Student: Which surface does this binder cover? The target is a bacterial glutaredoxin, paired with a 92-residue minibinder.

Target sequence: MTVKVYSTKTCPWCVKVKEYLDSLHVAFDEVDVSADREAAMELVKKTKQMGVPVTQIEDRFIVGYDPGSLETCLREAGLL

Starting binder: SPRMQVRILLKEMMELIEKLSPSNRRKMKKLFEKMIRKYEKNGGEMSEKILDDFMDDIFSHGNFKLSEKDKELMLAILEREEKILKIVKANQ

Computed backbone of the complex, before any changes:
Amino acid sequence: MTVKVYSTKTCPWCVKVKEYLDSLHVAFDEVDVSADREAAMELVKKTKQMGVPVTQIEDRFIVGYDPGSLETCLREAGLL
Amino acid sequence: SPRMQVRILLKEMMELIEKLSPSNRRKMKKLFEKMIRKYEKNGGEMSEKILDDFMDDIFSHGNFKLSEKDKELMLAILEREEKILKIVKANQ
Repeated sequence: MTVKVYSTKTCPWCVKVKEYLDSLHVAFDEVDVSADREAAMELVKKTKQMGVPVTQIEDRFIVGYDPGSLETCLREAGLL
Repeated sequence: SPRMQVRILLKEMMELIEKLSPSNRRKMKKLFEKMIRKYEKNGGEMSEKILDDFMDDIFSHGNFKLSEKDKELMLAILEREEKILKIVKANQ
């Protein structure tokens, strides 16, 4: 299990990340940080910022809508 | 009492917010004051929805850059928020 998207219900850029991953046929779990306090605190610890979207690929965290970094990390993880 | 415990934790959160770097402090004060207005409009009664809206605002609008000190402060603020949530859930 390897890809999580940290999001909130009202996050337009989270939608764009999910659409991008869908276009690549990459499966992912969604985590709503407004409803999961443990996930919210983990995100702060791991990224040193408070914002969504954040995409976790294995142990790497990609902040924001960044298709270049997403593609690179997915290929390095063997998910593309 | 549960209502008094919530008020104490809210005060602790404001005290922690005041210790943030100026930029992060300004952003957090705006969001915290928005939550407090909802809390006051609700007769001084905290709810899960008010707390969830606060968390949504933080993560959707804040874009906080966290120094190590601000990270520790922000985690402490979130720990108080979670304590309030537990009190709210226990009294539903």

Tutor: It covers the target helix running from Arg37 to Lys45 and the loops around Thr8, Val33 and Met50, using its third and fourth helices and the loop between them. All structures and outcomes here are computed predictions, with nothing measured. Each mutant is made from, and compared with, the working design, meaning the best so far.

Student: What happens with p.Phe59Val, in the binder's third helix?

Tutor: The mutant underperforms badly in silico. Phe59 nestles against target Val33, Ala40, Leu43, Val44 and Met50. Valine preserves the backbone hydrogen bond to target Val52 but packs only against Thr8 and Val33, so it is probably too small to cover this hydrophobic patch.

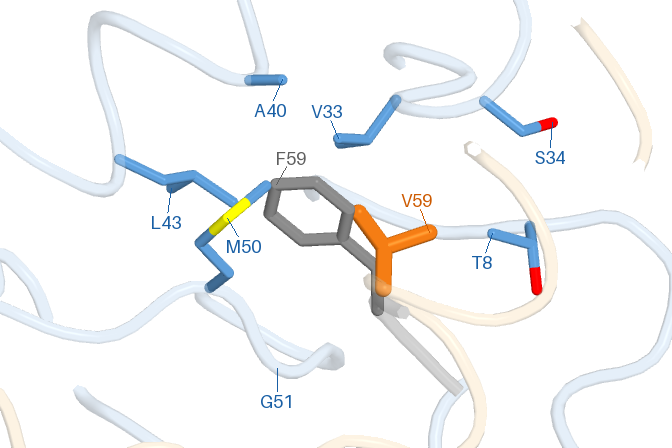
The site of p.Phe59Val, with the old side chain gray, the new one orange, and target residues including Val33, Ala40 and Met50 blue. The close-ups each come from a single predicted structure, whose polar contacts are dashed; the text goes by what most predictions agree on, which may be fewer bonds.

Student: And p.Glu81Arg, in the fourth helix?

Tutor: It also underperforms by a wide margin. Glu81 forms a salt bridge with target Arg37, whereas arginine merely grazes Ser34. Binder Asp52 and Leu85 lose their Arg37 contacts too, suggesting that a positive charge here unsettles the whole cluster.

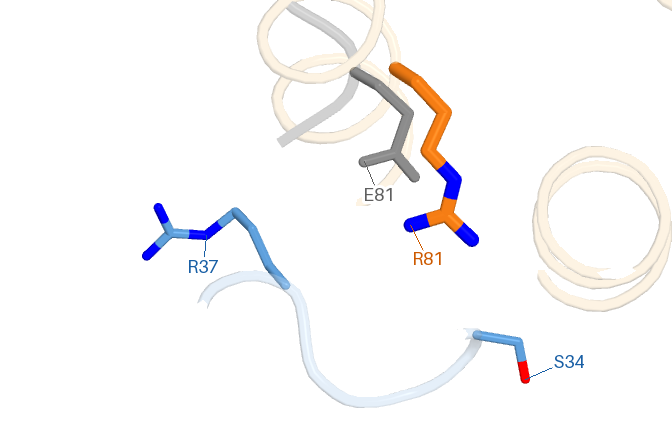
Substitution p.Glu81Arg beside target Ser34 and Arg37.

Student: What about p.Leu66Tyr with p.Glu68Asp?

Tutor: The pair roughly matches the working design. In the binder's loop, tyrosine retains leucine's contacts with target Lys48 and Lys48's neighbor Gln49, adding packing against Met50 and a hydrogen bond to the Gln49 backbone. Binder residue 68 hardly reaches Lys48 in either form. The extra contacts bring no evident benefit.

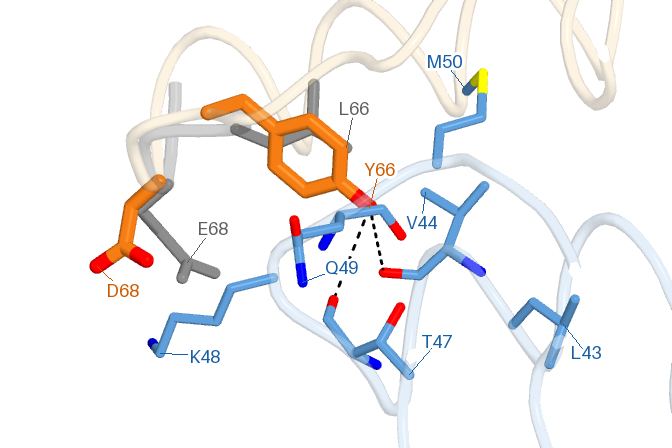
Substitutions p.Leu66Tyr and p.Glu68Asp with target Lys48, Gln49 and Met50.

Student: Suppose p.Leu66Tyr comes with p.Ile58Phe and p.Phe59Tyr.

Tutor: That mutant underperforms severely, and its position on the target cannot be modelled reliably. Binder Ile58 and Phe59 both originally touch target Met50. Enlarging them together may crowd the interface, but no single substitution can be blamed.

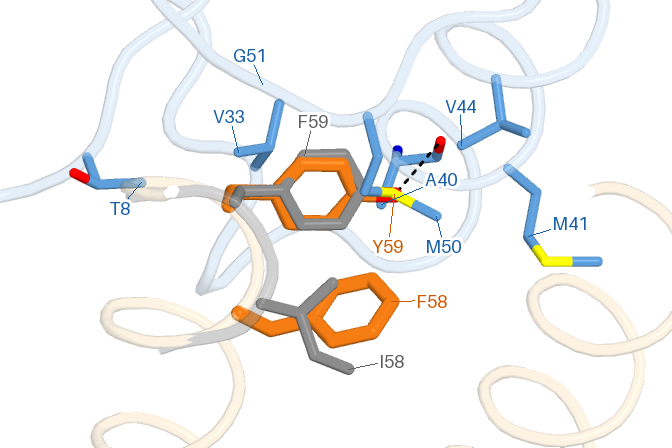
Substitutions p.Phe59Tyr and p.Ile58Phe near target Val33, Val44 and Met50.

Student: How do p.Leu66Val and p.Glu81Asp fare?

Tutor: Together they outperform the start in silico, and this mutant becomes the working design. Val66 keeps the backbone hydrogen bond to target Lys48 and the packing against Lys48 and Gln49. Asp81 keeps the salt bridge to target Arg37 without glutamate's packing, and binder Met28 now reaches target Met50. Shorter side chains may let the binder settle better, though their contributions cannot be separated.

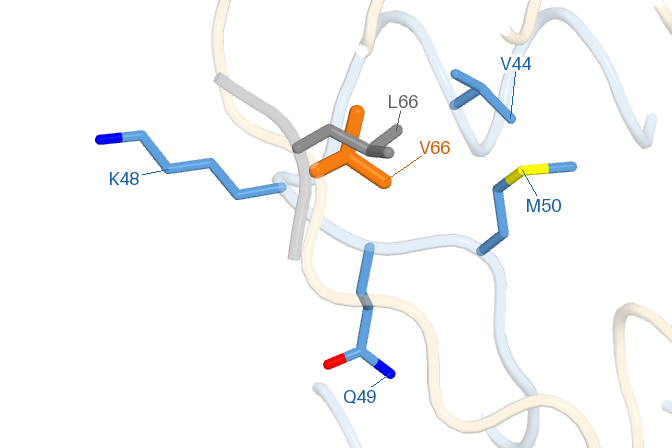
Substitution p.Leu66Val alongside target Lys48 and Gln49.

Student: What comes of p.Asp56Glu plus p.Asp81Leu?

Tutor: They fall far below the working design. In the third helix, Glu56 retains hydrogen bonds to target Thr8 and Thr10 and adds others to the backbone of Lys9 and Thr10, but it approaches the target's negative Asp32. Leu81 gives up the Arg37 salt bridge and finds no stable partner. Either the repulsion or the missing bridge could be responsible.

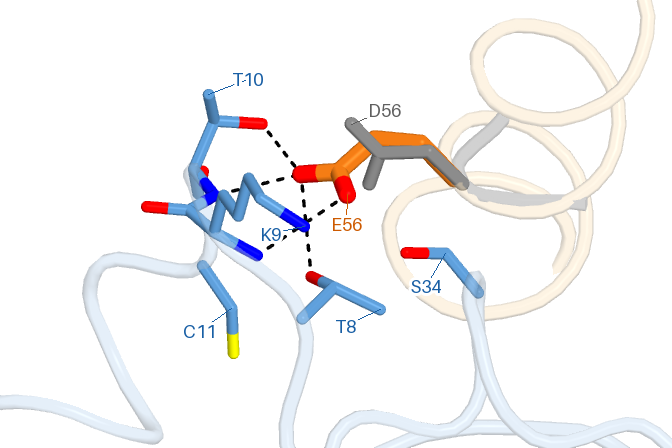
Substitution p.Asp56Glu by target Thr8, Lys9 and Thr10.

Student: And the combination of p.Asp52Asn, p.Glu82Lys and p.Leu85Asp?

Tutor: It outperforms the working design, so all three are carried forward. Binder Glu82 sits close to the similarly charged target Glu38, and lysine turns that pairing into a salt bridge. Asp85 still lies against target Arg37 and adds a salt bridge that leucine cannot make, while Asn52 trades its Arg37 bridge for a hydrogen bond. Better charge matching across the group is the likely explanation.

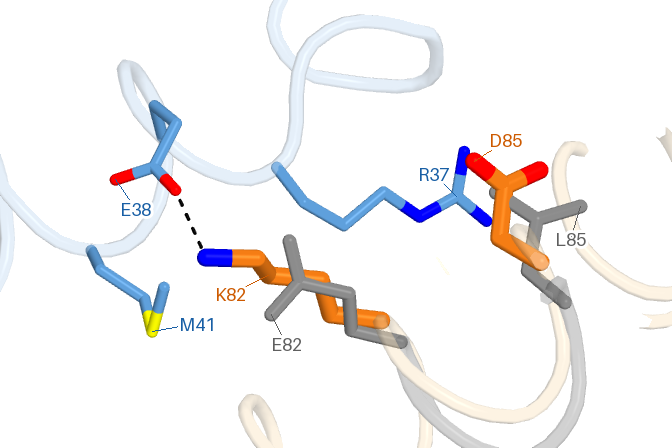
Substitutions p.Glu82Lys and p.Leu85Asp with target Arg37, Glu38 and Met41.

Student: What do p.Phe64Glu, p.Leu78Lys and p.Lys89Asp do?

Tutor: They underperform heavily, leaving no trustworthy model of the complex. Beforehand, the binder's loop residue Phe64 touches target Met50, its Leu78 lies against Met41 and Met50, and its Lys89 only skims Ala35. Burying charges against those methionines is plausibly costly, although the substitutions are not isolated.

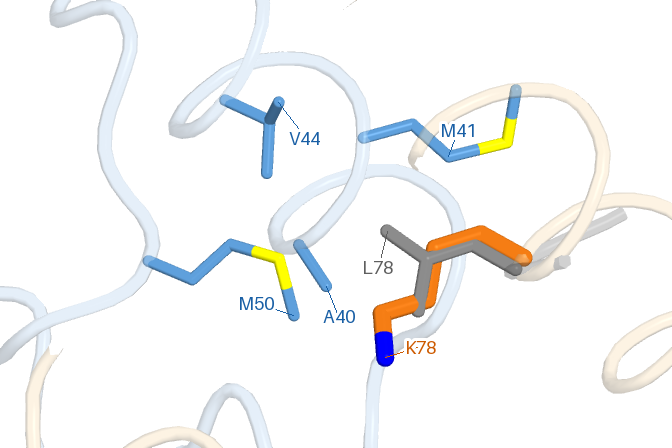
Substitution p.Leu78Lys among target Met41, Val44 and Met50.

Student: How about p.Phe59Ile with p.Asp85Arg?

Tutor: This mutant greatly underperforms as well. Ile59 loses the ring's contacts with target Ala40, Leu43 and Met50, along with the backbone hydrogen bond to Val52. Arg85 replaces a salt bridge with a like charge beside target Arg37, and binder Asp56 loses its hydrogen bonds to Thr8 and Thr10. Both shape and charge seem less well matched.

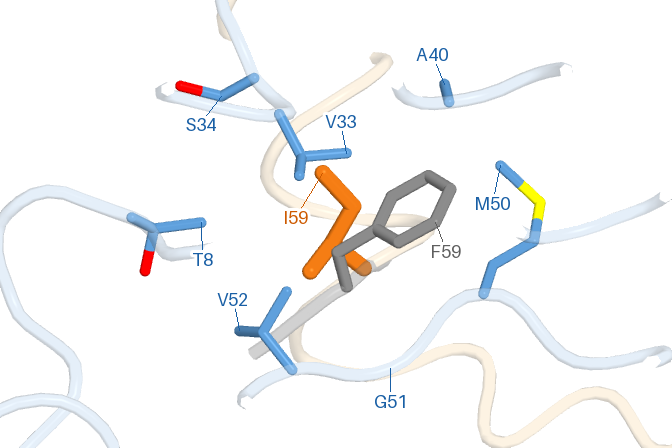
Substitution p.Phe59Ile with target Val33, Ala40, Met50 and Val52.

Student: What is predicted for p.Asn52Asp, p.Asp81Leu and p.Lys82Asp?

Tutor: The trio underperforms. Asp52 regains its salt bridge to target Arg37, but Leu81 loses its own, and Asp82 cannot pair with target Glu38 as lysine does. The restored bridge apparently fails to make up for the losses along the fourth helix.

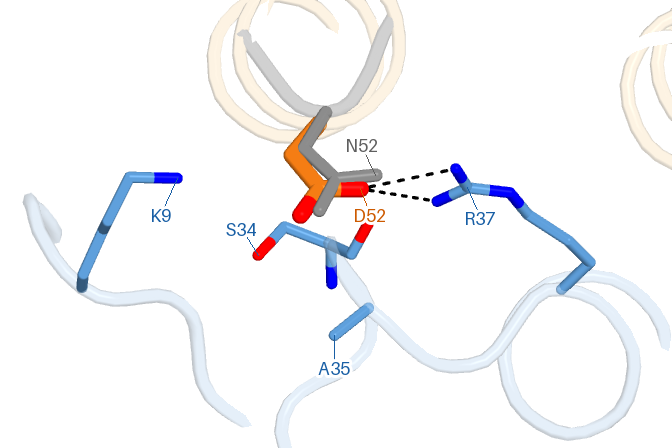
Substitution p.Asn52Asp near target Ser34, Ala35 and Arg37.

Student: And for p.Phe59Thr, p.Val66Gln and p.Lys89Leu?

Tutor: The working design outperforms this mutant too. Thr59 holds the backbone hydrogen bond to target Val52, but its packing shrinks to Val33. Gln66 shifts toward target Thr47, with binder Ser67 taking over the backbone bond to Lys48, and Leu89 makes no lasting contact. Losing the ring is a likely cause, given the earlier valine result.

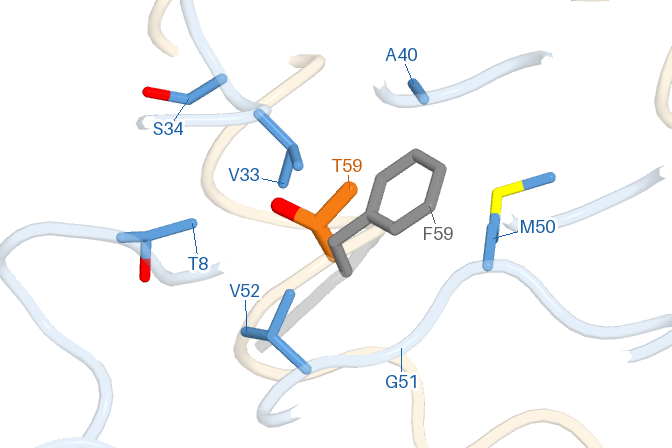
Substitution p.Phe59Thr beside target Thr8, Val33 and Val52.

Student: What does p.Lys65Glu do?

Tutor: It comes out about level and is not kept. Lys65, in the binder's loop, only brushes target Lys48 and Gln49, and glutamate has no persistent contact. A nearby opposite charge seems to offer little unless the side chains actually meet.

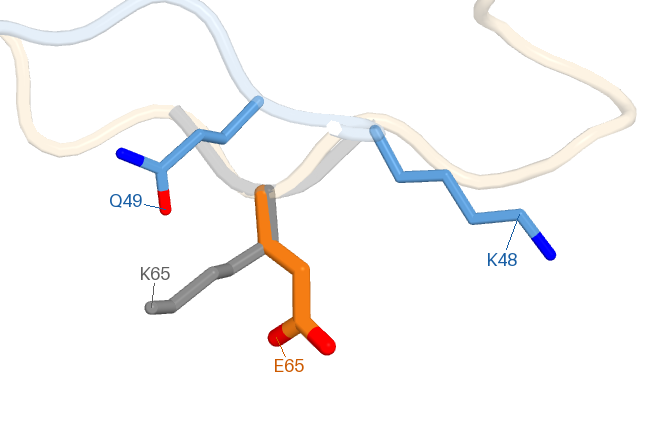
Substitution p.Lys65Glu with target Lys48 and Gln49.

Student: And p.Lys71Leu, in the fourth helix?

Tutor: This mutant outperforms the working design in silico and replaces it. Lys71 rests against target Lys45, whereas leucine lies on Val44 and Lys48. It probably helps by covering nonpolar surface and removing a positive charge from among the target's lysines. Elsewhere, binder Ser60 gains contact with target Cys11, while binder Ile58 and Phe59 give up some packing.

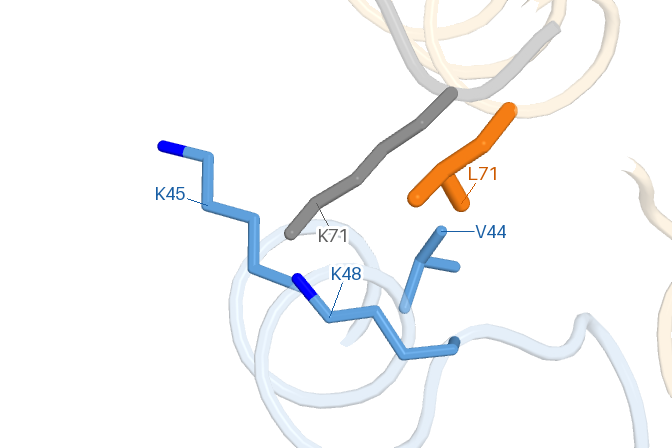
Substitution p.Lys71Leu amid target Val44, Lys45 and Lys48.

Student: How does p.Asp81Tyr compare?

Tutor: It underperforms by a long way. Tyrosine leans against target Arg37 but cannot reproduce aspartate's salt bridge, and binder Leu51 and Met55 lose their contacts with that arginine. As a lone substitution, it suggests that position 81 needs negative charge more than contact area.

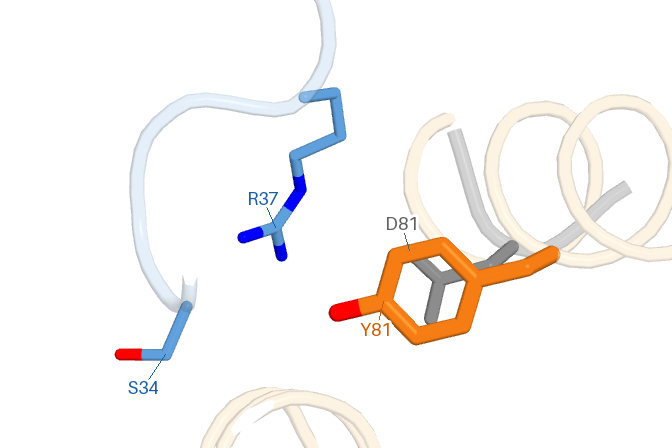
Substitution p.Asp81Tyr next to target Ser34 and Arg37.

Student: What about p.Met55Gln, in the third helix?

Tutor: The result is essentially a tie, so methionine stays. Met55 lies against target Ser34 and Arg37. Glutamine keeps the Ser34 contact and hydrogen-bonds to the Val33 backbone, while binder Leu51 picks up packing against Arg37. These exchanges may simply cancel.

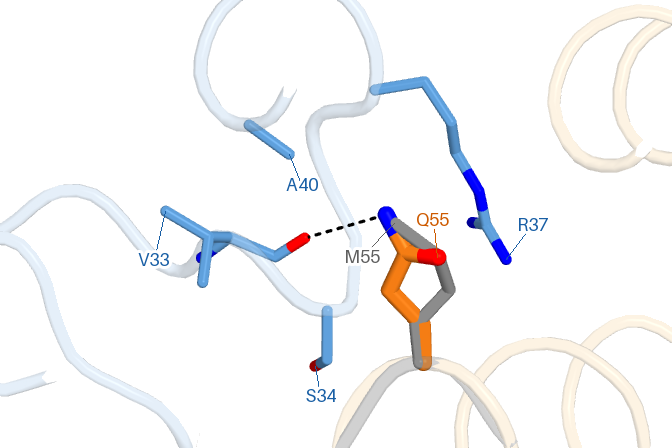
Substitution p.Met55Gln with target Val33, Ser34 and Arg37.

Student: And p.Leu78Ala?

Tutor: It underperforms sharply. Leu78 spans target Met41 and Met50, but alanine reaches only Met41. Although binder Ile58 regains contact with Met50, the small side chain probably leaves a gap in the hydrophobic center of the interface.

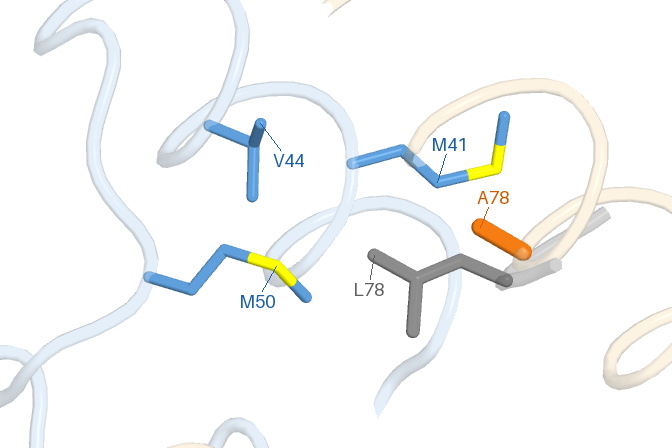
Substitution p.Leu78Ala facing target Met41, Val44 and Met50.

Student: What happens with p.Asp56Trp and p.Glu79Gln?

Tutor: The pair underperforms. Trp56 packs against target Thr8 and Ser34 and bonds to the Lys9 backbone, but aspartate's hydrogen bonds to Thr8 and Thr10 disappear, as does the bond from binder His61 to Thr10. Binder residue 79 touches target Met41 either way, so the disturbed polar network is the likelier cause, though unproven.

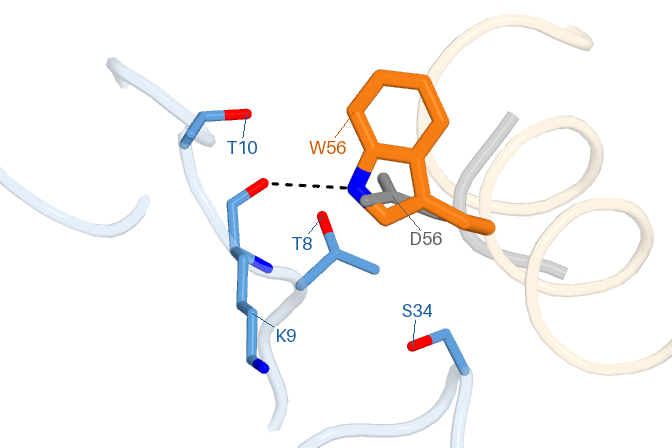
Substitution p.Asp56Trp by target Thr8, Lys9, Thr10 and Ser34.

Student: How does p.Phe59Tyr fare with p.Leu75Phe?

Tutor: That mutant underperforms dramatically. Tyr59 keeps phenylalanine's contacts, adding target Leu43 and a hydrogen bond to the Ala40 backbone. Phe75 still touches target Met41 and Lys45 but loses Val44. These modest changes do not explain so large a drop; a buried hydroxyl or a poorly fitting ring at position 75 might contribute.

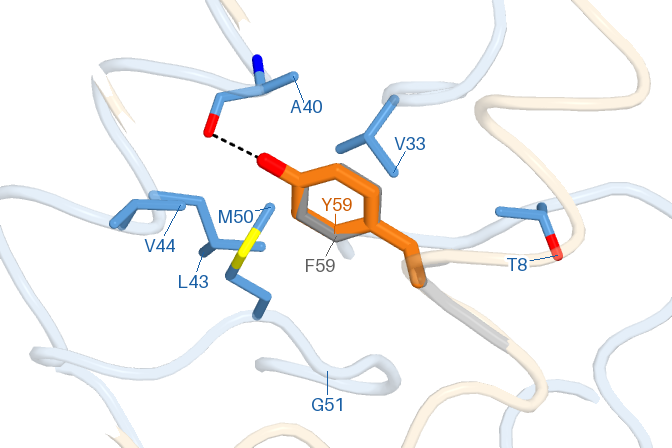
Substitution p.Phe59Tyr among target Ala40, Leu43, Val44 and Met50.

Student: Which design is best overall?

Tutor: The one carrying p.Asp52Asn, p.Leu66Val, p.Lys71Leu, p.Glu81Asp, p.Glu82Lys and p.Leu85Asp. It far outperforms the start in silico, and its interface is predicted with confidence.

Its sequence: SPRMQVRILLKEMMELIEKLSPSNRRKMKKLFEKMIRKYEKNGGEMSEKILNDFMDDIFSHGNFKVSEKDLELMLAILERDKKIDKIVKANQ

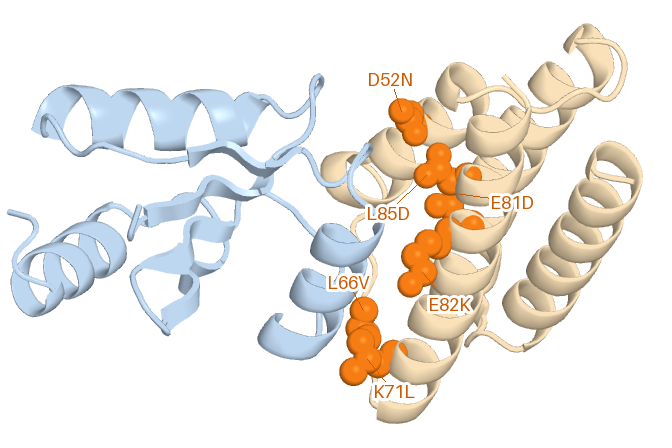
The whole final complex, with the target pale blue, the binder pale orange, and side chains that differ from the start as orange spheres.

Student: So what does this target want from a binder?

Tutor: The predictions favor a closely fitted hydrophobic center. Binder Phe59 covers target Val33, Ala40, Val44 and Met50, binder Leu78 spans Met41 and Met50, and leucines at 71 and 75 extend the cover around Val44.

Beside that center, they favor matched charges: aspartates at binder positions 81 and 85 for target Arg37, and lysine at 82 for target Glu38. Binder Asn52 adds a hydrogen bond to Arg37, while Asp56 supplies a short polar side chain for target Thr8 and Thr10. Binder positions 55, 65 and 66 tolerate some variation.

Single substitutions give the clearest warnings, against shrinking residue 59 or 78 and against removing the acid at 81. Combined substitutions also argue, less directly, against charges facing the target's methionines, extra bulk in the center, and like charges beside target Arg37 or Glu38.